# Side-chain size and charge at an antibody interface with isochorismatase

This site on isochorismatase asks a binder to cover nonpolar side chains that lie among acidic and basic ones. Burying the former displaces water from the latter, so shape and charge have to be negotiated together.

The target sequence is: MALTLDQLRADVADILGEDPEEIPVDENLVDYGLDSVRLMSLAAAWRRDHGIEVAFADLAEKPALEAWAPLLGVTG

The starting antibody Fv is: VH: QVQLVQSGAEVKKPGSSVKVSCKASGYTFTDYVIHWVRQAPGQGLEWIGVIHTESGETAYNQKFKGRATITADKSTSTAYMELSSLRSEDTAVYYCARDPFTPKSSEGDMDVWGQGTLVTVSS VL: QIQLTQSPSSLSASVGDRVTITCSASSSKGYLYWYQQKPGKAPKAWIYKATNLFSGVPSRFSGSGSGTDYTLTISSLQPEDFATYYCQQESLFDNTFGGGTKVEIK

In silico complex, binder last:
Amino acid sequence: MALTLDQLRADVADILGEDPEEIPVDENLVDYGLDSVRLMSLAAAWRRDHGIEVAFADLAEKPALEAWAPLLGVTG
Amino acid sequence: QVQLVQSGAEVKKPGSSVKVSCKASGYTFTDYVIHWVRQAPGQGLEWIGVIHTESGETAYNQKFKGRATITADKSTSTAYMELSSLRSEDTAVYYCARDPFTPKSSEGDMDVWGQGTLVTVSS
Amino acid sequence: QIQLTQSPSSLSASVGDRVTITCSASSSKGYLYWYQQKPGKAPKAWIYKATNLFSGVPSRFSGSGSGTDYTLTISSLQPEDFATYYCQQESLFDNTFGGGTKVEIK
């Protein structure tokens, strides 16, 4: 159930149609194609697959993996 | 055949509400989000908001926040947009449009549109 | 808030002409899309991610640009191309259409 940083990166890469190594940790993901539709889909998948409850607005405030990691309970 | 079929034209008085429906067929409803866009006579396109059809989560253009309510019924594959406190400037054709979740093959933002619903707000 | 400025707002052209229309975005963030709309009809998806033709769009259409400045070009205008063209950009909190460029018969 725990979401790892590698899994987080992979999920984002998948929704954006990119390879995981192309997804930065510390950059704004909007510059990489993230939009409201993709973010809503990620949040729905994380709720369904990991039981993670996170608001769209909280993710959208700072749309970067490093900002998301504590919100999603990511470790390592 | 993929299509979005909207409810018929409406004539409304100022201060009332309207609810427009958008029934999807020919695809898996929960695989796409539904956008609502309007176009006043002789004018351009204006985005109202979007719903994630599986989760029910919505996002709105701030201009319409508090007046627009977008919902979806998975069991009937139908999205709805309700606009309250109508004014004459709300007279427009209202469209629904689907958008794929991923950028993979289609890559289009709003790839299939409904036929539009004319809402006339008479003073 | 994203702002998209299309230019020109309208133009007159003859069949066979090369037509170029532009879209300037206030933000470089997000992908840029183009839609074609004919009177009384819903818009049709036309170009995605600035340069890619949607399925069924004739090869005489092309899109170019990046960042804040984008163009749609019709290499040899055909009778069915007389329409209004809209650019569109989406971000996390905003989804904006340009004002449109109407392409008319000269």
């Amino acid at each position: 159930m725990a979401l790892t940083l590698d899994q987080l990166r992979a999920d984002v890469a998948d929704i954006l149609g990119e390879d995981p190594e192309e997804i930065p940790v510390d950059e704004n993901l909007v510059d990489y194609g993230l939009d409201s539709v993709r973010l809503m889909s990620l949040a729905a998948a994380w709720r369904r697959d990991h039981g993670i409850e996170v608001a769209f607005a909280d993710l959208a405030e700072k749309p970067a993996l490093e900002a998301w990691a504590p919100l999603l309970g990511v470790t390592g | 055949q993929v299509q979005l079929v909207q409810s018929g034209a409406e004539v409304k008085k100022p201060g009332s509400s309207v609810k427009v429906s958008c029934k999807a067929s020919g695809y898996t409803f929960t695989d796409y989000v539904i956008h609502w866009v309007r176009q006043a006579p002789g004018q351009g396109l204006e985005w109202i908001g979007v719903i994630h059809t599986e989760s029910g989560e919505t996002a709105y253009n701030q201009k319409f926040k508090g007046r627009a309510t977008i919902t979806a019924d998975k069991s009937t594959s139908t999205a709805y947009m309700e606009l309250s406190s109508l004014r004459s400037e709300d007279t427009a054709v209202y469209y629904c449009a689907r958008d794929p979740f991923t950028p993979k093959s289609s890559e289009g933002d709003m790839d299939v549109w409904g036929q539009g619903t004319l809402v006339t707000v008479s003073s | 808030q994203i702002q998209l400025t299309q230019s020109p707002s309208s133009l007159s052209a003859s069949v066979g002409d090369r037509v170029t229309i532009t879209c300037s975005a206030s933000s470089s963030k997000g992908y840029l899309y183009w839609y074609q709309q004919k009177p009384g009809k819903a818009p049709k998806a036309w170009i995605y991610k600035a340069t890619n033709l949607f399925s069924g769009v004739p090869s005489r259409f092309s899109g170019s640009g990046s960042g804040t400045d984008y163009t749609l070009t019709i290499s040899s205008l055909q009778p069915e191309d007389f329409a209004t063209y809209y650019c569109q950009q989406e971000s996390l909190f905003d989804n904006t259409f340009g004002g449109g460029t109407k392409v008319e018969i000269k």

All structures and binding outcomes described here are computed rather than measured. Binder residues are marked HC (heavy chain) or LC (light chain), and unmarked residues belong to the target. Numbering is sequential along each chain. Each mutant is compared with the parent sequence, meaning the best design up to that point.

## The loops around V37 and D35

In HC T102R + HC P103L + LC G30Y, the original threonine hydrogen-bonds through its backbone to R38, the proline rests on I15 and L16, and the glycine grazes V30. We would expect binding on par with that of the parent sequence, which is retained. The arginine pairs with D14, the leucine meets L16 and R38, and the tyrosine covers D31, Y32 and G33. Lost hydrogen bonds to R38 and S36 may offset these gains.

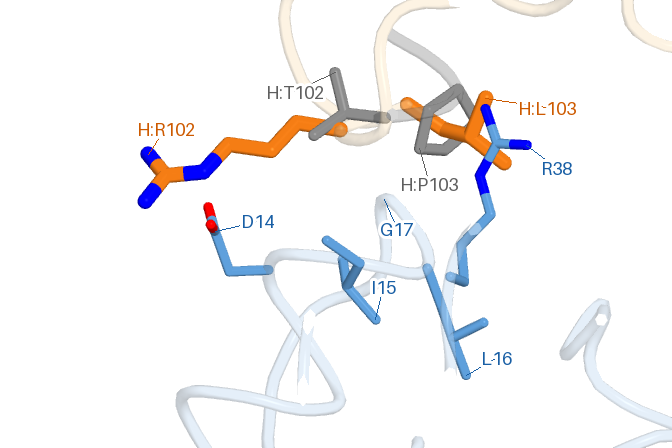
HC T102R + HC P103L near target D14, I15, L16 and R38, with old side chains gray, new ones orange and target residues blue. The close-ups each come from a single predicted structure, whose polar contacts are dashed; the discussion ignores those that don't recur across predictions.

HC V33A shortens a CDR-H1 side chain that lies against V37. Here the prediction is that binding is sharply up, and the mutation joins the parent sequence. Alanine still reaches V37, and a few contacts elsewhere disappear. The contacts do not explain the gain, though relief of crowding is plausible.

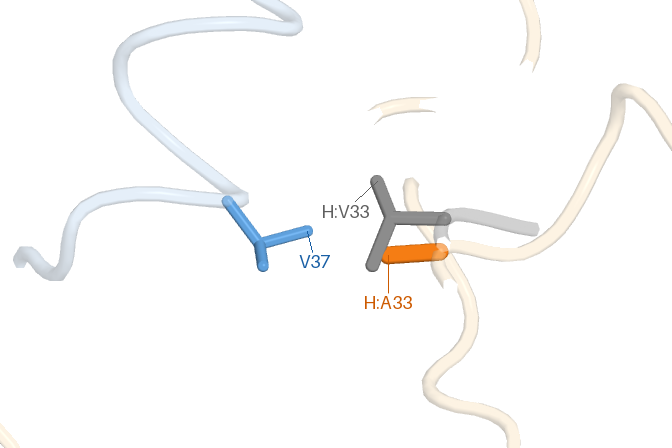
HC V33A beside target V37.

LC E90S removes a CDR-L3 carboxylate pressed against the acidic D35. As a result, predicted affinity increases, and the mutation is carried forward. Serine only brushes D35, which probably relieves repulsion. Across the interface, HC E54 pairs with R48, while HC E57 gains a salt bridge to R47 and a hydrogen bond to the F56 backbone.

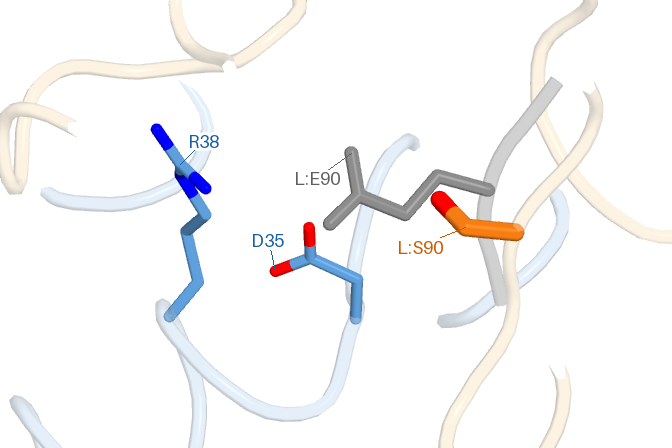
LC E90S with target D35 and R38.

HC D99F + HC T102V + LC F93I replaces an aspartate that contacts V37 and pairs with R38, a threonine skirting I15, and a ring lying on F56 and A60. Owing to these mutations, the modelled complex weakens greatly. The new phenylalanine and valine scarcely reach V37 and R38, respectively, and isoleucine finds no lasting contact. Losing both the R38 salt bridge and the aromatic packing probably outweighs a new pairing of LC K49 with E18.

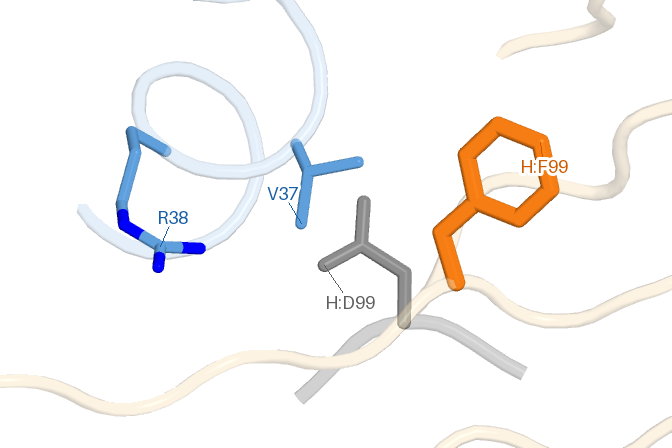
HC D99F with target V37 and R38.

HC A33Y + LC S91A + LC L92W alters the alanine on V37, a serine loosely bordering D35 and S36, and a leucine nestled among V30, L34, D35, L39, A60 and P63. With these installed, the Fv is predicted to be a far inferior binder. It cannot be placed reliably on the target, so its contacts are unknown. Either large ring might overfill a confined space.

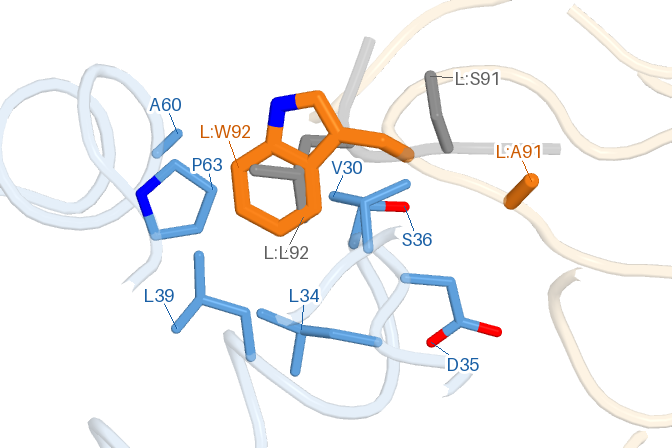
LC S91A + LC L92W with target V30, L34, D35, L39, A60 and P63.

## The heavy-chain rim

HC D109G removes a CDR-H3 side chain in marginal contact with R38. We would expect binding to match that of the parent sequence, which stays in place. Glycine makes no persistent contact, suggesting that this aspartate contributes little. HC E57 also loses its bonds to R47 and F56 without evident cost.

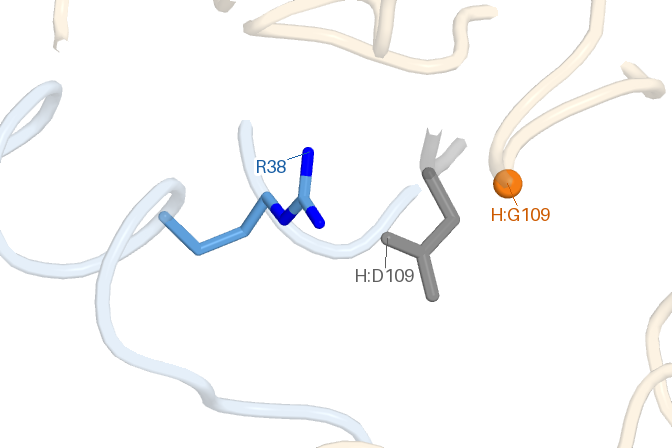
HC D109G near target R38.

HC S55V puts a branched side chain where a CDR-H2 serine skims A44 and R47. The computed call is that binding is down. Valine touches the same pair just as lightly, but HC H52 loses its packing and hydrogen bond with S41, and HC E54 parts from R48. The cost may therefore come from displacing neighbours in the loop.

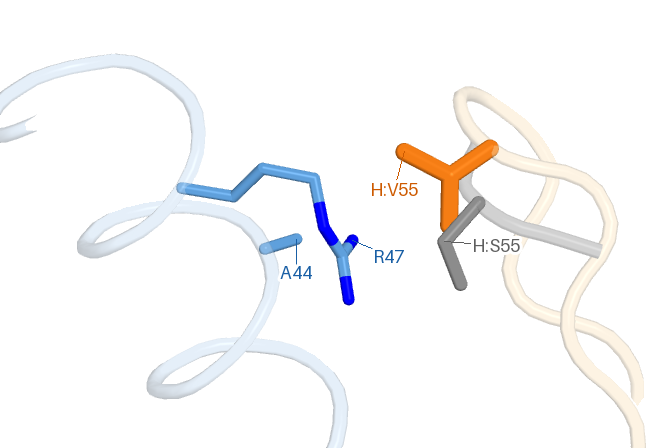
HC S55V beside target A44 and R47.

HC F101Y adds a hydroxyl to the CDR-H3 ring resting on S41. Predicted affinity holds, and the parent sequence is kept. Tyrosine reaches V37 as well as S41, perhaps balancing the loss of the hydrogen bond from HC H52 to S41.

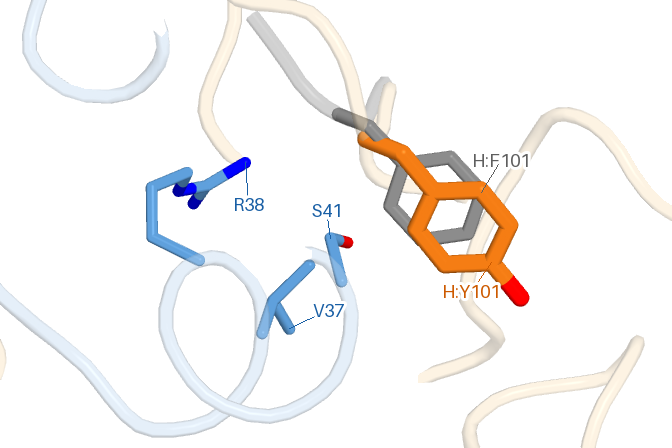
HC F101Y with target V37, R38 and S41.

HC K104W replaces a CDR-H3 lysine that has no regular partner on the target. The modelled complex stays about as stable as before, and the mutation is not adopted. Tryptophan lies against D14 and G17 and hydrogen-bonds to the D14 backbone, but these peripheral contacts seem to add little.

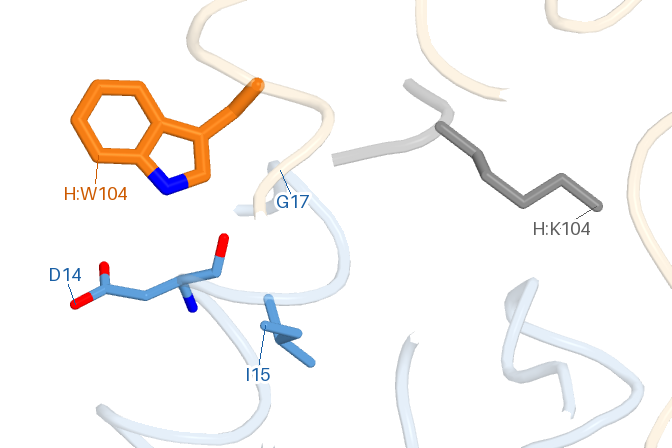
HC K104W near target D14, I15 and G17, with the old binder laid onto the new pose.

## CDR-H2, CDR-L3 and their neighbours

HC E54P + LC S28D + LC F93Y changes the glutamate paired with R48, a serine off the interface, and the ring on F56 and A60. With these installed, the Fv is expected to prove an inferior binder. Tyrosine preserves the ring contacts, while neither proline nor aspartate engages the target. The R48 salt bridge is gone and HC E57 loses contacts with M40 and F56, making CDR-H2 a plausible, though unproven, source of the decline.

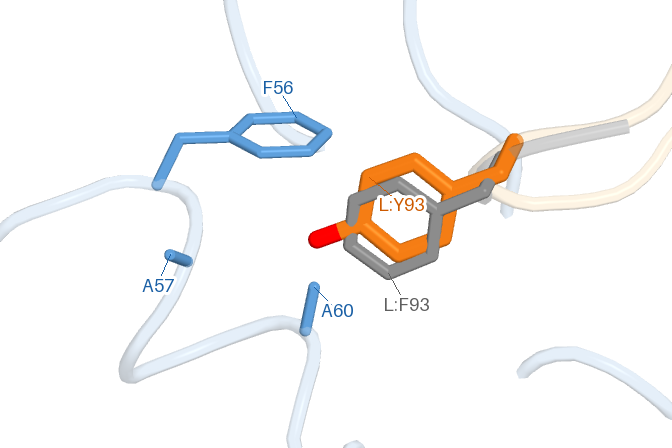
LC F93Y with target F56, A57 and A60.

HC S55R + HC T102N + LC S90Y alters three glancing contacts: the first with A44 and R47, the second with I15, and the third with D35. We would expect binding to be much weaker than that of the parent sequence. Arginine lies against A44 and the like-charged R47, asparagine makes no stable contact, and tyrosine presses on D35 and V37 while hydrogen-bonding to S36. HC H52 again leaves S41. Repulsion and crowding could both contribute.

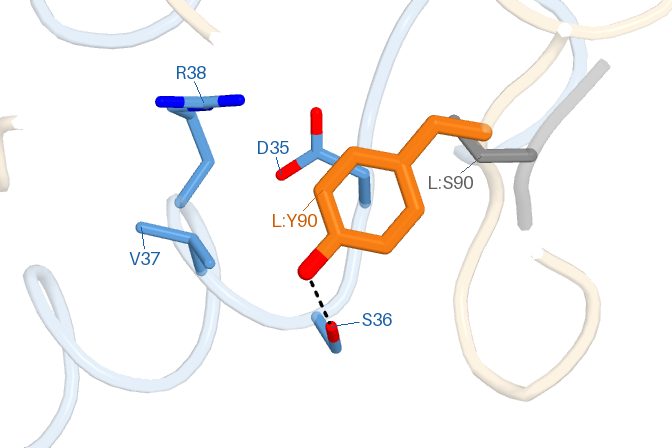
LC S90Y with target D35, S36, V37 and R38.

HC T102S + HC K104S + LC S91N exchanges the threonine near I15, the unengaged lysine, and a serine that grazes V30, L34, D35 and S36. Here predicted binding is flat, so the parent sequence stands. Neither new serine holds the target, and asparagine keeps the same faint contacts, suggesting tolerant positions.

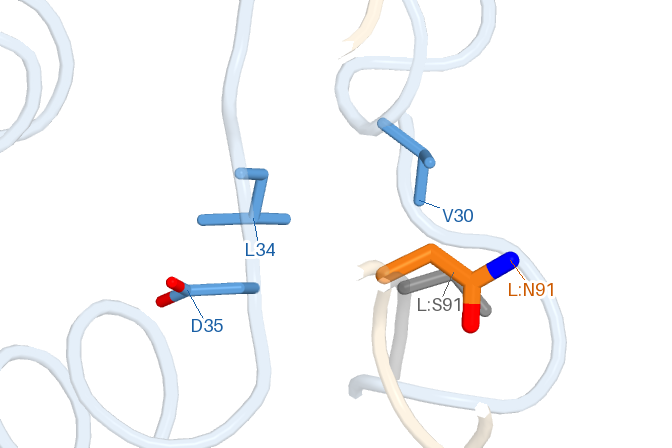
LC S91N near target V30, L34 and D35.

HC E57K + HC D99W + HC K104D reverses the charge of a glutamate contacting M40, R47 and F56, replaces the aspartate paired with R38, and makes the free lysine position acidic. Owing to this combination, the complex is predicted to weaken severely. No trustworthy bound arrangement emerges. Removing the acidic partners of two target arginines is a likely cause, although the individual effects cannot be separated.

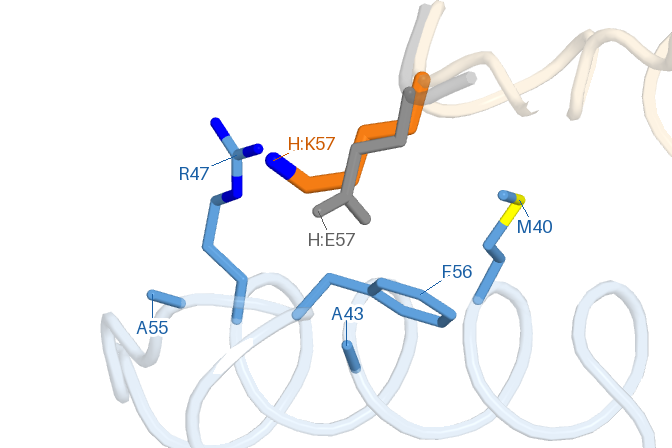
HC E57K with target M40, R47 and F56.

## The surface from E18 to R38

HC S105D + LC S28N + LC G30R changes two serines without steady target contacts and a CDR-L1 glycine at the edge of V30 and D31. With these installed, the Fv is predicted to be a superior binder, and all three enter the parent sequence. Arginine forms a salt bridge with E18 and lies along Y32 and G33, while the LC F93 backbone gains a hydrogen bond to S36. The other two new residues remain unengaged, so arginine is the likeliest contributor, though it is not tested alone.

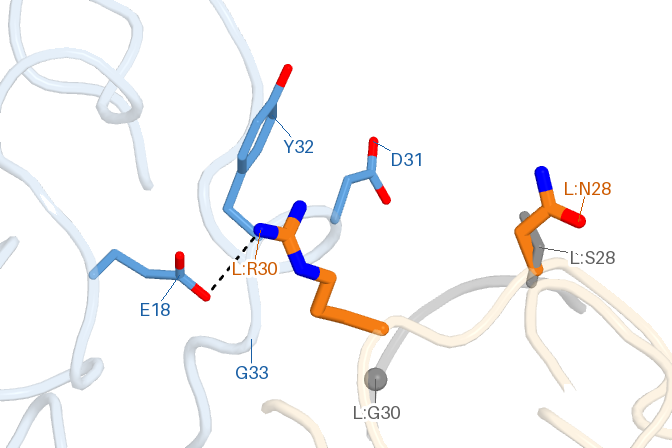
LC S28N + LC G30R near target E18, D31, Y32 and G33, with the old binder laid onto the new pose.

LC S91N, now by itself, replaces the serine loosely adjoining V30, L34, D35 and S36. We would expect binding equal to that of the parent sequence, which keeps its serine. The asparagine backbone hydrogen-bonds to the S36 backbone as LC F93 gives up its own bond to S36, apparently an even trade.

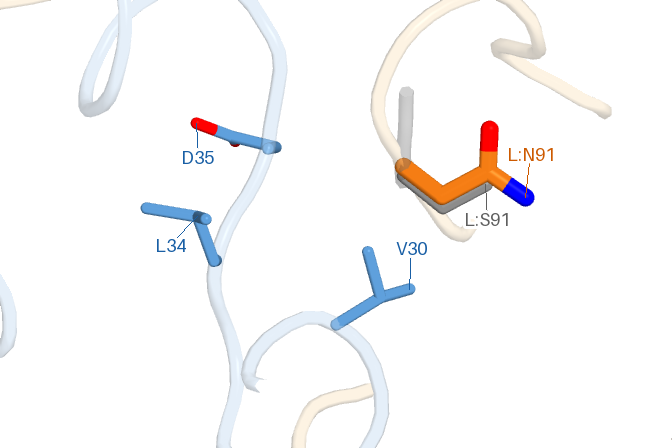
LC S91N with target V30, L34 and D35.

HC D99P removes the aspartate that sits near the like-charged D35, touches V37 and pairs with R38. The prediction here is that binding is down. Proline makes no sustained contact, and the neighbouring HC P100 loses its backbone hydrogen bond to R38. Holding R38 appears to be worth the proximity to D35, although proline may also distort the loop.

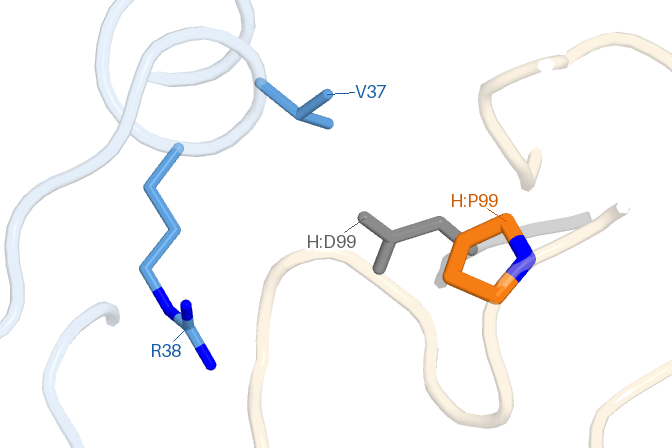
HC D99P beside target V37 and R38.

HC V50I + LC Y31V + LC L92V enlarges a valine on V37, replaces a tyrosine that hydrogen-bonds to E18 and covers G33, and shortens the leucine reaching P63. As a result, computed affinity decreases steeply, and the parent sequence is retained. Isoleucine still meets V37, but LC V31 loses the bond to E18 and LC V92 falls short of P63. These losses, along with lost heavy-chain contacts at R47 and F56, may share responsibility.

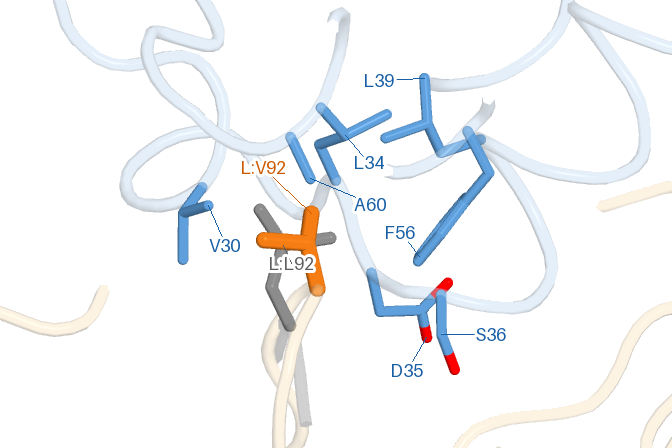
LC L92V with target V30, L34, D35, L39, A60 and P63.

## What the target asks of a binder

The best design carries HC V33A + HC S105D + LC S28N + LC G30R + LC E90S and is predicted to bind far better than the starting Fv.

Its sequence is: VH: QVQLVQSGAEVKKPGSSVKVSCKASGYTFTDYAIHWVRQAPGQGLEWIGVIHTESGETAYNQKFKGRATITADKSTSTAYMELSSLRSEDTAVYYCARDPFTPKDSEGDMDVWGQGTLVTVSS VL: QIQLTQSPSSLSASVGDRVTITCSASSNKRYLYWYQQKPGKAPKAWIYKATNLFSGVPSRFSGSGSGTDYTLTISSLQPEDFATYYCQQSSLFDNTFGGGTKVEIK

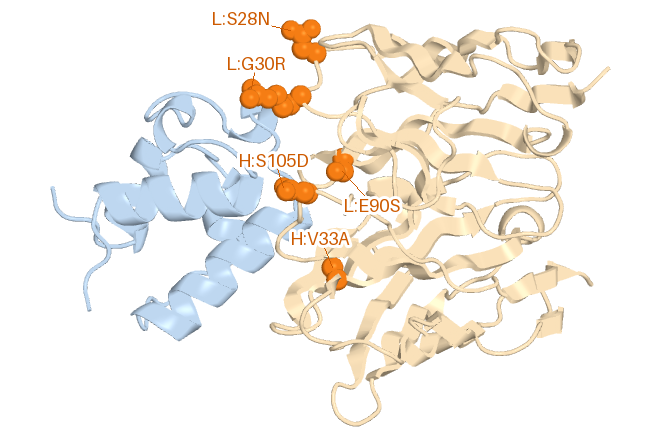
The whole final complex, with the target pale blue, the binder pale orange and side chains that differ from the start as orange spheres.

The predictions favor small residues opposite V37 and D35: alanine at HC 33 and neutral serine at LC 90, each supported by a single mutation. They also favor aspartate at HC 99 to pair with R38, and serine at HC 55, where it may help HC H52 stay on S41.

Combined mutations give less direct support to leucine at LC 92 in the hollow between V30 and P63, an aromatic ring at LC 93 over F56 and A60, and arginine at LC 30 with tyrosine at LC 31 facing E18. The same holds for glutamates at HC 54 and HC 57 opposite R48 and R47, although the R47 salt bridge can be lost without a predicted penalty.

The models argue against placing an acid at LC 90 or stripping R38 of its partner and, more tentatively, against positive charge beside R47 or bulky rings at HC 33, LC 90 and LC 92. Extra contacts from HC 101 through HC 104 bring little predicted benefit in the mutants examined.